The nanobody covered a largely helical patch on its target, a bacterial protein with a tyrosine-specific protein phosphatase domain. The patch took in two helices, the short loop joining them, and a little of the neighbouring surface.

Target sequence: MNYRKTNNKPDTVFEVENDRFFAGGYPYNPGAKDRCEVLAYLLDKGIDAFIDLTEEDELVHYEKFLPAGVTGAKRVQYIRFEIEDYSVCDKETMRKIIAKINGFLESGLKVYLHSRGGVGRTGLVIGCWLKSRGCTFDDAIKIMAEMFKETAASAYTTLPDNKIQIDFIKNYS

Starting nanobody: QVQLQESGGGLVQPGGSLRLSCAASGSISSIYLLGWYRQPPGKQREWVATISRSGKAGYADSVKGRFAISRDNAKNTVYLQMNDLKPEDTAVYYCNAFMVRRNSWGQGTQVTVSS

Folding the sequences together gives this model.
């Protein structure tokens, strides 16, 4: 796929760990004039691994457009962990997601974690990841609010924006 | 600004123990997590353990059960007790202070596990 490189950070993308761990919304918009704008930005930033929290049938797939690692080209990894929109997963699944994030980071890979909007399911995972690092619930909420200020959505919602997801983070151990 | 000073590295035989210390100074109220990363030879820096001011800790799977992080809030110092050390633990260990917009890093202290 050919796409035009962009230097402007999309207003749906934020950094969880500077220049290592990115998060946000779905990076492909088939209804837009530049459908690959976000994807192109992320690849230019050197994202090595995409973790997709959307359900299989939720959105038009983009992973086929990622570099496949043929002859001298960098391979970009993709994995899906389905979480129903506006919902949570079980704790076992959350531990697997967090282990995958950490495994990619420890391998020196840059990671993009996303859902549809980059708010609910994305916030759910980031909150639990912060708690696994030793953050209290209150600090995790403060940290997420600060990270999320980079996005347009922070003007009208929070990371995450759903009580069930917030309660899951609060009780995650 | 936050300044970090590591100490306690050295050479130890497999199965041995070391205790690292990191003293934080400066704008320490902005620190959410204080802790340790390590960079093995020829590899990228990887997370080891972090601890909040409340004493809650997180550990990388590779060190759980062998390493213990603790914090002295009065001295603004974090300690990493490393037990049952293995050759794979050989690395430069960096103290890290996590503040949302900016991390601060120490200069690093070498840990070498070798017969």
């Amino acid at each position: 796929m050919n796409y035009r490189k962009t230097n402007n950070k999309p207003d749906t993308v934020f950094e969880v760990e500077n220049d290592r761990f990115f998060a946000g919304g779905y990076p492909y918009n088939p209804g837009a004039k530049d459908r690959c704008e976000v994807l192109a930005y992320l690849l230019d930033k050197g994202i090595d691994a995409f973790i997709d929290l959307t359900e299989e049938d939720e959105l038009v797939h983009y992973e086929k457009f990622l570099p496949a690692g043929v002859t001298g080209a960098k391979r970009v990894q993709y994995i899906r962990f389905e979480i129903e929109d506006y919902s949570v997963c079980d704790k076992e699944t959350m531990r697997k997601i967090i282990a995958k994030i950490n495994g990619f980071l420890e391998s020196g890979l840059k990671v993009y974690l996303h859902s549809r909007g980059g708010v609910g399911r994305t916030g759910l995972v980031i909150g639990c990841w912060l708690k696994s690092r030793g953050c209290t619930f209150d600090d995790a909420i403060k940290i997420m609010a600060e990270m999320f200020k980079e996005t347009a959505a922070s003007a009208y919602t929070t990371l995450p924006d759903n009580k069930i997801q917030i309660d899951f983070i609060k009780n995650y151990s | 600004q936050v300044q970090l000073q590591e100490s306690g590295g050295g050479l130890v035989q497999p199965g041995g123990s070391l205790r690292l210390s990191c003293a934080a100074s400066g704008s320490i109220s902005s620190i959410y997590l204080l802790g340790w990363y390590r960079q093995p030879p020829g590899k990228q820096r990887e997370w080891v353990a972090t601890i909040s001011r409340s004493g809650k800790a997180g550990y990388a799977d590779s060190v759980k059960g062998r390493f213990a992080i603790s914090r002295d809030n009065a001295k603004n110092t974090v300690y990493l007790q490393m037990n049952d050390l293995k050759p794979e633990d050989t690395a430069v260990y960096y103290c890290n202070a996590f503040m949302v917009r900016r991390n601060s890093w120490g200069q690093g202290t070498q840990v070498t596990v070798s017969s």

Numbering runs sequentially along each chain and follows no antibody scheme. All structures were computed, as was every verdict on whether a swap strengthened, weakened or maintained binding.

In the starting model, the binder's CDR2, Leu33 and framework residues Tyr37 and Trp47 gathered around the target's Arg133 and the loop beginning at Gly134. Binder Tyr32, Phe98 and Val100 met the helix bearing target Ile143, and Arg101 reached target Asn18. Each candidate was built on the running best and compared with it.

G58D, in CDR2, ranked far worse. Gly58 had only grazed target Ser132, Arg133 and Gly134, and with aspartate the binder could not be placed reliably. A glycine this close to the target may leave little room for a charged side chain.

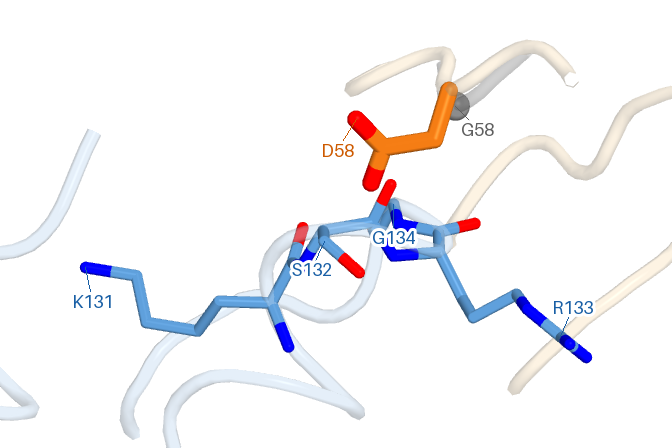
G58D laid onto the earlier pose beside target Lys131, Ser132, Arg133 and Gly134, with the old side chain gray, the new one orange and target residues blue. Dashes in these pictures mark polar contacts in a single prediction; the text goes by what most predictions agree on, which may be fewer bonds.

F98L, in CDR3, came out far behind in the prediction. Phe98 had rested against target Ile143, whereas the leucine version gave no dependable binding mode. Leucine is also hydrophobic, so the ring's reach or flat face probably mattered.

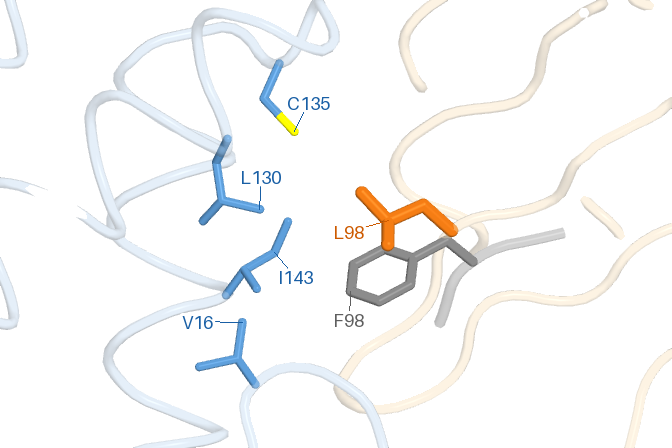
F98L with target Val16, Leu130, Cys135 and Ile143.

With K56Q, predicted affinity was higher, and this candidate became the running best. Lys56 in CDR2 had lain against target Gly134; glutamine kept that contact and added Thr136. A neutral polar group may suit this loop, with its accessible backbone, better than a positive charge.

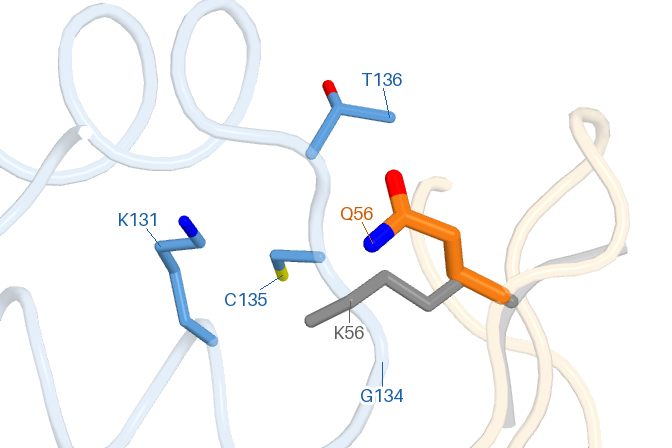
K56Q with target Lys131, Gly134, Cys135 and Thr136.

F98P and V100T together ranked far worse. The original CDR3 pair had covered target Ile143, with Val100 also touching Glu146. In the shifted pose, Pro98 merely brushed target Glu17 and Asn18, while the backbone of Thr100 hydrogen-bonded to Asn18. Binder Met99 moved onto target Trp129 and Ile143, but CDR1 lost its hold on Asp139, Arg133 and Gly134. Both swaps reduced hydrophobic surface, and their effects could not be separated.

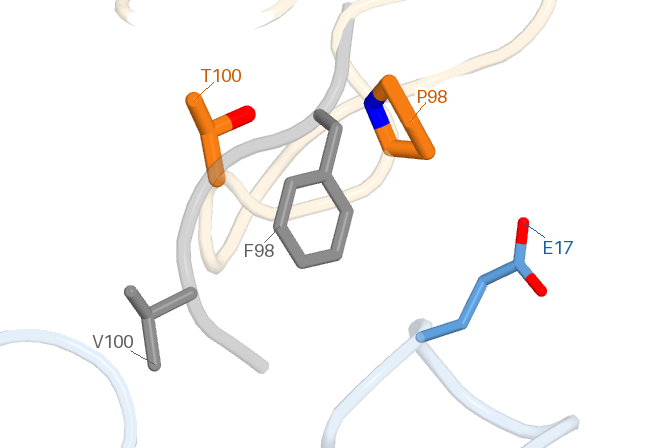
F98P and V100T near target Glu17, with the old binder laid onto the new pose.

Predicted affinity was much lower with Y32K, in CDR1. Tyr32 had spanned target Asp139 and Ile143. Lysine retained only Ile143, forming no salt bridge with the aspartate, and binder Arg101 lost its backbone hydrogen bond to target Asn18. The helix seemed to prefer a broad ring here to a complementary charge.

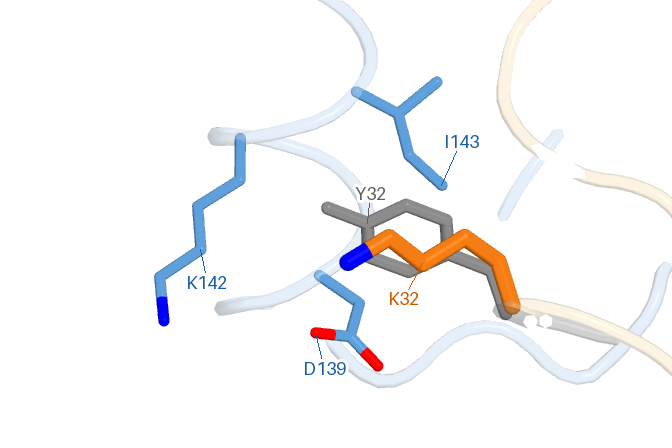
Y32K with target Asp139, Lys142 and Ile143.

Y32F combined with Y59W came out ahead in the prediction, and both were carried forward. Phe32 covered target Asp139 and Ile143 as tyrosine had, suggesting that the hydroxyl was dispensable. In CDR2, Tyr59 had skimmed target Ser132, and Trp59 made no lasting contact. The visible gain lay at binder Arg101, which now paired backbone to backbone with target Asn18, hydrogen-bonded to the backbone of Glu146 and leaned on Met147. Neither swap could be credited alone.

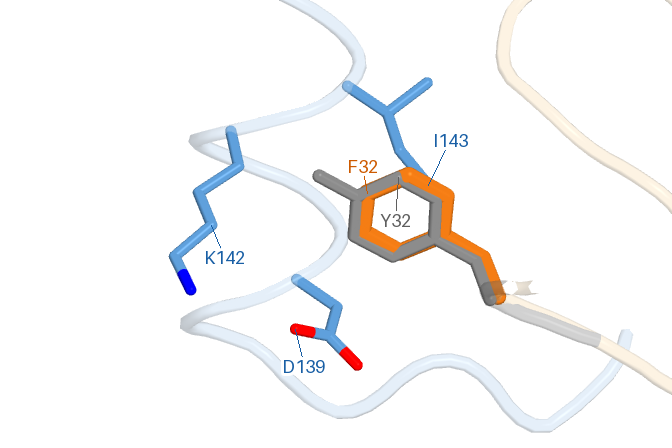
Y32F with target Asp139, Lys142 and Ile143.

R101G, in CDR3, ranked far worse. Besides those hydrogen bonds, Arg101 had formed a salt bridge with target Glu150 and lain along Glu15, Val16 and Met147. Glycine kept only a faint touch on Asn18. Even the backbone pairing vanished, so the side chain probably helped hold the loop in place.

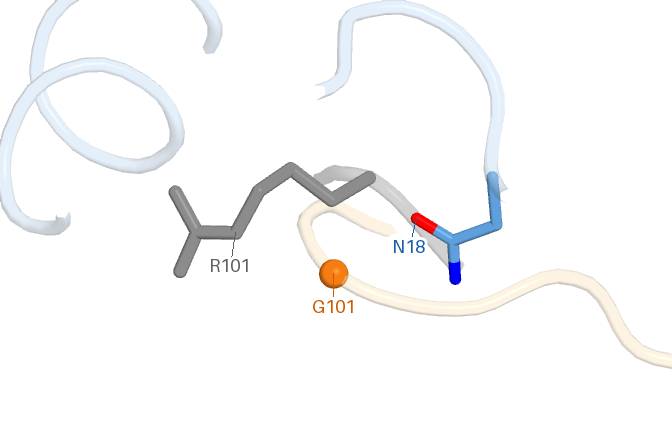
R101G near target Asn18, with the old binder laid onto the new pose.

R101W also fell far behind in the prediction. Tryptophan still reached target Met147 and Glu150, but without arginine's salt bridge or hydrogen bonds. Bulk was apparently no substitute for a long, flexible, positive side chain among these glutamates.

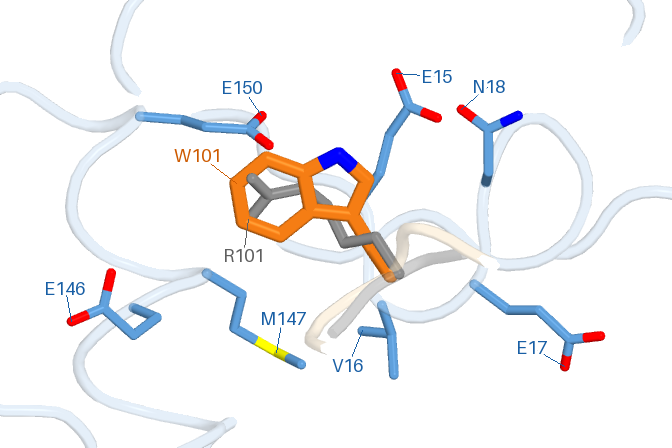
R101W with target Glu15, Val16, Glu17, Asn18, Glu146, Met147 and Glu150.

For L33W, in CDR1, predicted affinity was far lower. Leu33 had nestled against target Arg133, Gly134 and Cys135, and with tryptophan the model settled on no trustworthy arrangement. The indole was probably too large for that space.

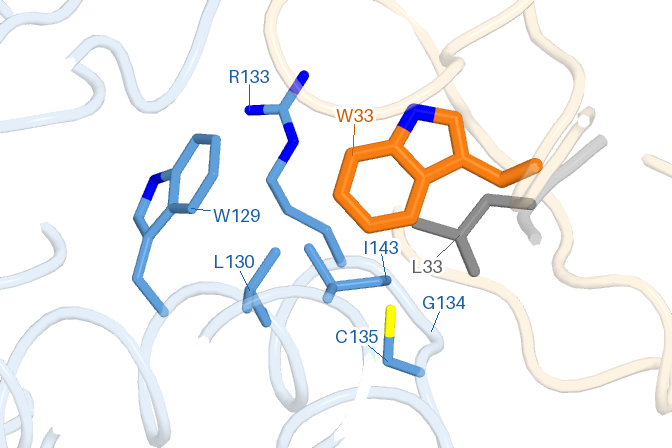
L33W with target Trp129, Leu130, Arg133, Gly134, Cys135 and Ile143.

S54G, in CDR2, ranked worse. Ser54 had been in marginal contact with target Thr136, and glycine made no steady contact at all. So small a loss hardly explains the result, though glycine may have loosened the loop.

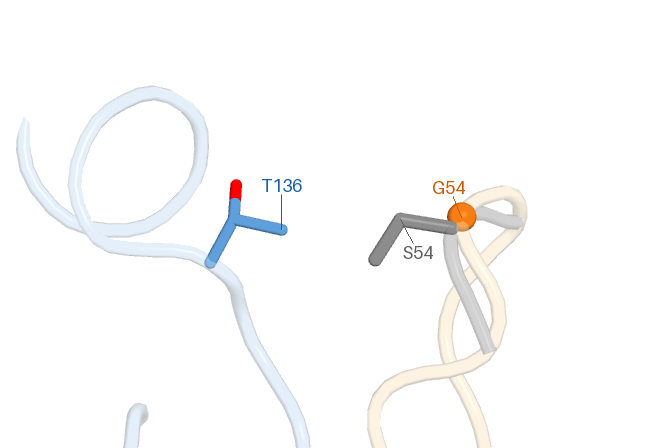
S54G near target Thr136.

L33F with G58A came out well behind in the prediction. Leu33 and Gly58 had both bordered target Arg133 and Gly134, and enlarging them left the binder's position uncertain. Crowding would fit the earlier swaps at both sites, but either change could have been responsible.

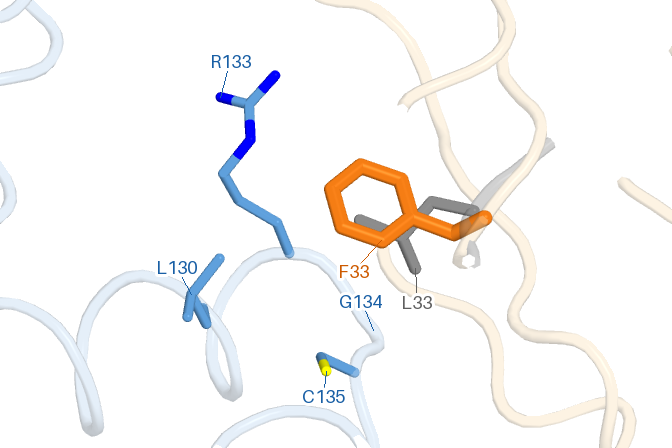
L33F with target Leu130, Arg133, Gly134 and Cys135.

F98Y gave higher predicted affinity and became the running best. The ring stayed against target Ile143, while the new hydroxyl could reach the backbone of Val16, where a hydrogen bond appeared. Unlike leucine or proline, tyrosine preserved the aromatic surface, and the added polar link plausibly supplied the gain.

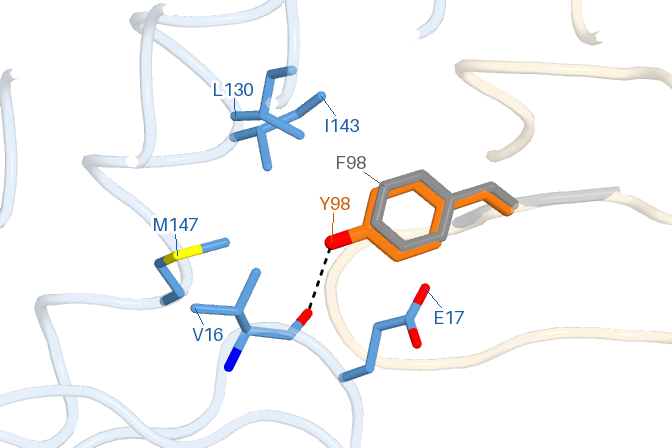
F98Y with target Val16, Glu17, Leu130, Ile143 and Met147.

Q56S ranked about the same, so glutamine stayed. In the running best, Gln56 touched target Gly134 and Thr136 and by now also hydrogen-bonded to the backbone of Cys135. Serine bonded to the backbone of Gly134 instead. Either neutral polar residue could apparently find a partner on this loop.

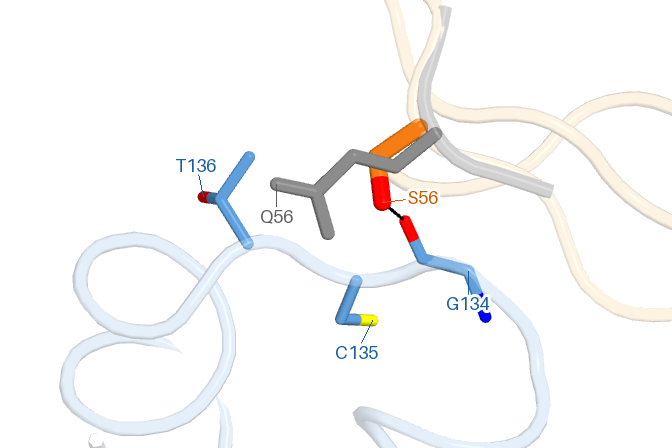
Q56S with target Gly134, Cys135 and Thr136.

Pairing Q56S with A57L lowered predicted affinity. Ser56 now only grazed target Gly134 and Thr136, and binder Ser52 lost its hydrogen bond to the Gly134 backbone. Ala57 had made slight contact with Gly134, and leucine added just a glancing touch on Arg133. Since Q56S alone had been neutral, leucine was the likely cause, perhaps by nudging CDR2 out of register.

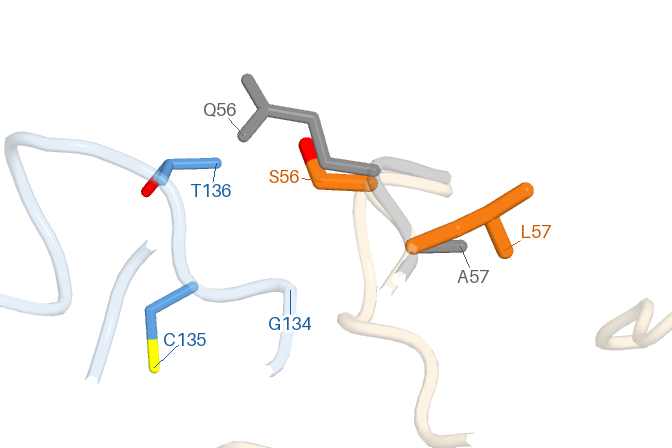
Q56S and A57L with target Gly134, Cys135 and Thr136.

T50E, in CDR2, ranked far worse. Thr50 had hydrogen-bonded to the backbone of target Arg133, and the glutamate version had no convincing placement. Although an acid beside arginine looks attractive, glutamate is longer than threonine and cannot donate a hydrogen bond to a backbone carbonyl, which may explain the drop.

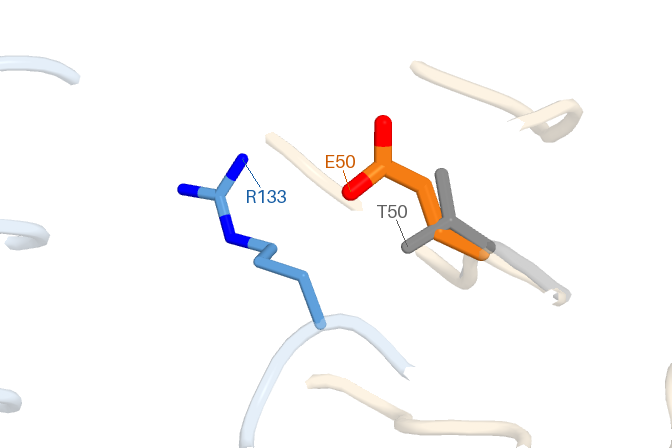
T50E laid onto the earlier pose beside target Arg133.

F32Y together with Y98K came out far behind in the prediction. Tyr32 kept Phe32's contact with target Ile143 but not Asp139. Lys98 formed a salt bridge with target Glu17, giving up Tyr98's contacts with Ile143 and Val16. Binder Val100 also left target Ile143 and Met147, and Gln56 lost its bond to Cys135. Tyr32 had been tolerated earlier, making lysine the stronger suspect, though it was not tested alone.

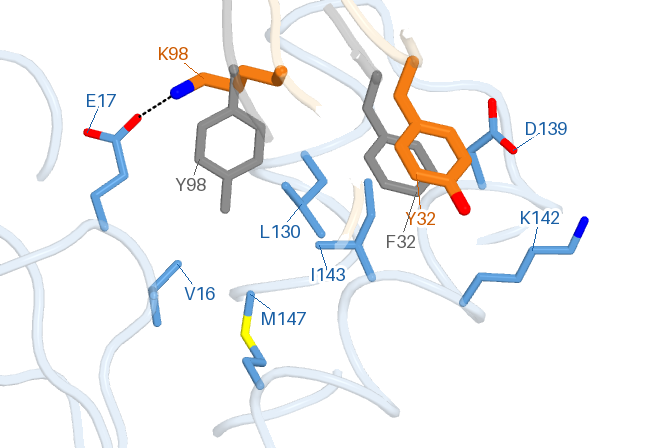
F32Y and Y98K with target Val16, Glu17, Leu130, Asp139, Lys142, Ile143 and Met147.

With R101D, predicted affinity was much lower. Arginine's hydrogen bonds and its salt bridge to target Glu150 gave way to a negative charge close to Glu146, presumably a repulsive pairing. Binder Gln56 again lost its bond to target Cys135. New contacts from binder Phe32 to target Lys142 and from binder Tyr37 to target Glu17 did not compensate, nor did relief of the like-charge approach between binder Glu46 and target Glu106.

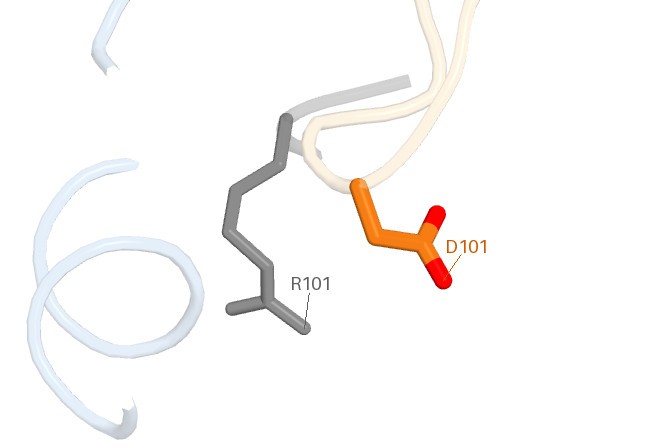
R101D, with the old binder laid onto the new pose and no target residue close enough to be drawn.

The best design overall carried Y32F, K56Q, Y59W and F98Y. It ranked far better than the starting nanobody, and its interface was modelled with confidence.

Final nanobody: QVQLQESGGGLVQPGGSLRLSCAASGSISSIFLLGWYRQPPGKQREWVATISRSGQAGWADSVKGRFAISRDNAKNTVYLQMNDLKPEDTAVYYCNAYMVRRNSWGQGTQVTVSS

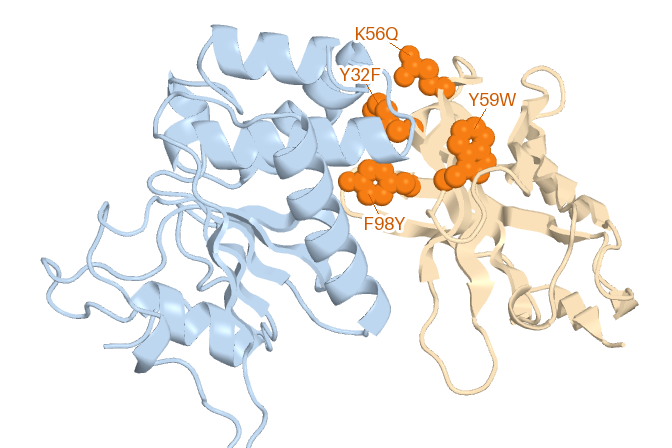
The final complex, with the target pale blue, the binder pale orange and side chains that differ from the start as orange spheres.

Against this target, the predictions favored aromatic rings at binder positions 32 and 98, flanking target Ile143 along with Val100. Tyrosine did best at 98, where it could also bond to the backbone of target Val16. At binder position 101 they favored arginine, which linked target Asn18, Glu146 and Glu150 as glycine, tryptophan and aspartate could not.

Along the target's Arg133 to Thr136 stretch, they favored a close fit and hydrogen bonds to backbone: binder Leu33, Thr50 and Ser52, a neutral polar residue at 56, and Ser54, Ala57 and Gly58 left as they were. The things to avoid were extra bulk against that loop, acids at binder positions 50, 58 or 101, and giving up an aromatic ring for the prospect of a salt bridge.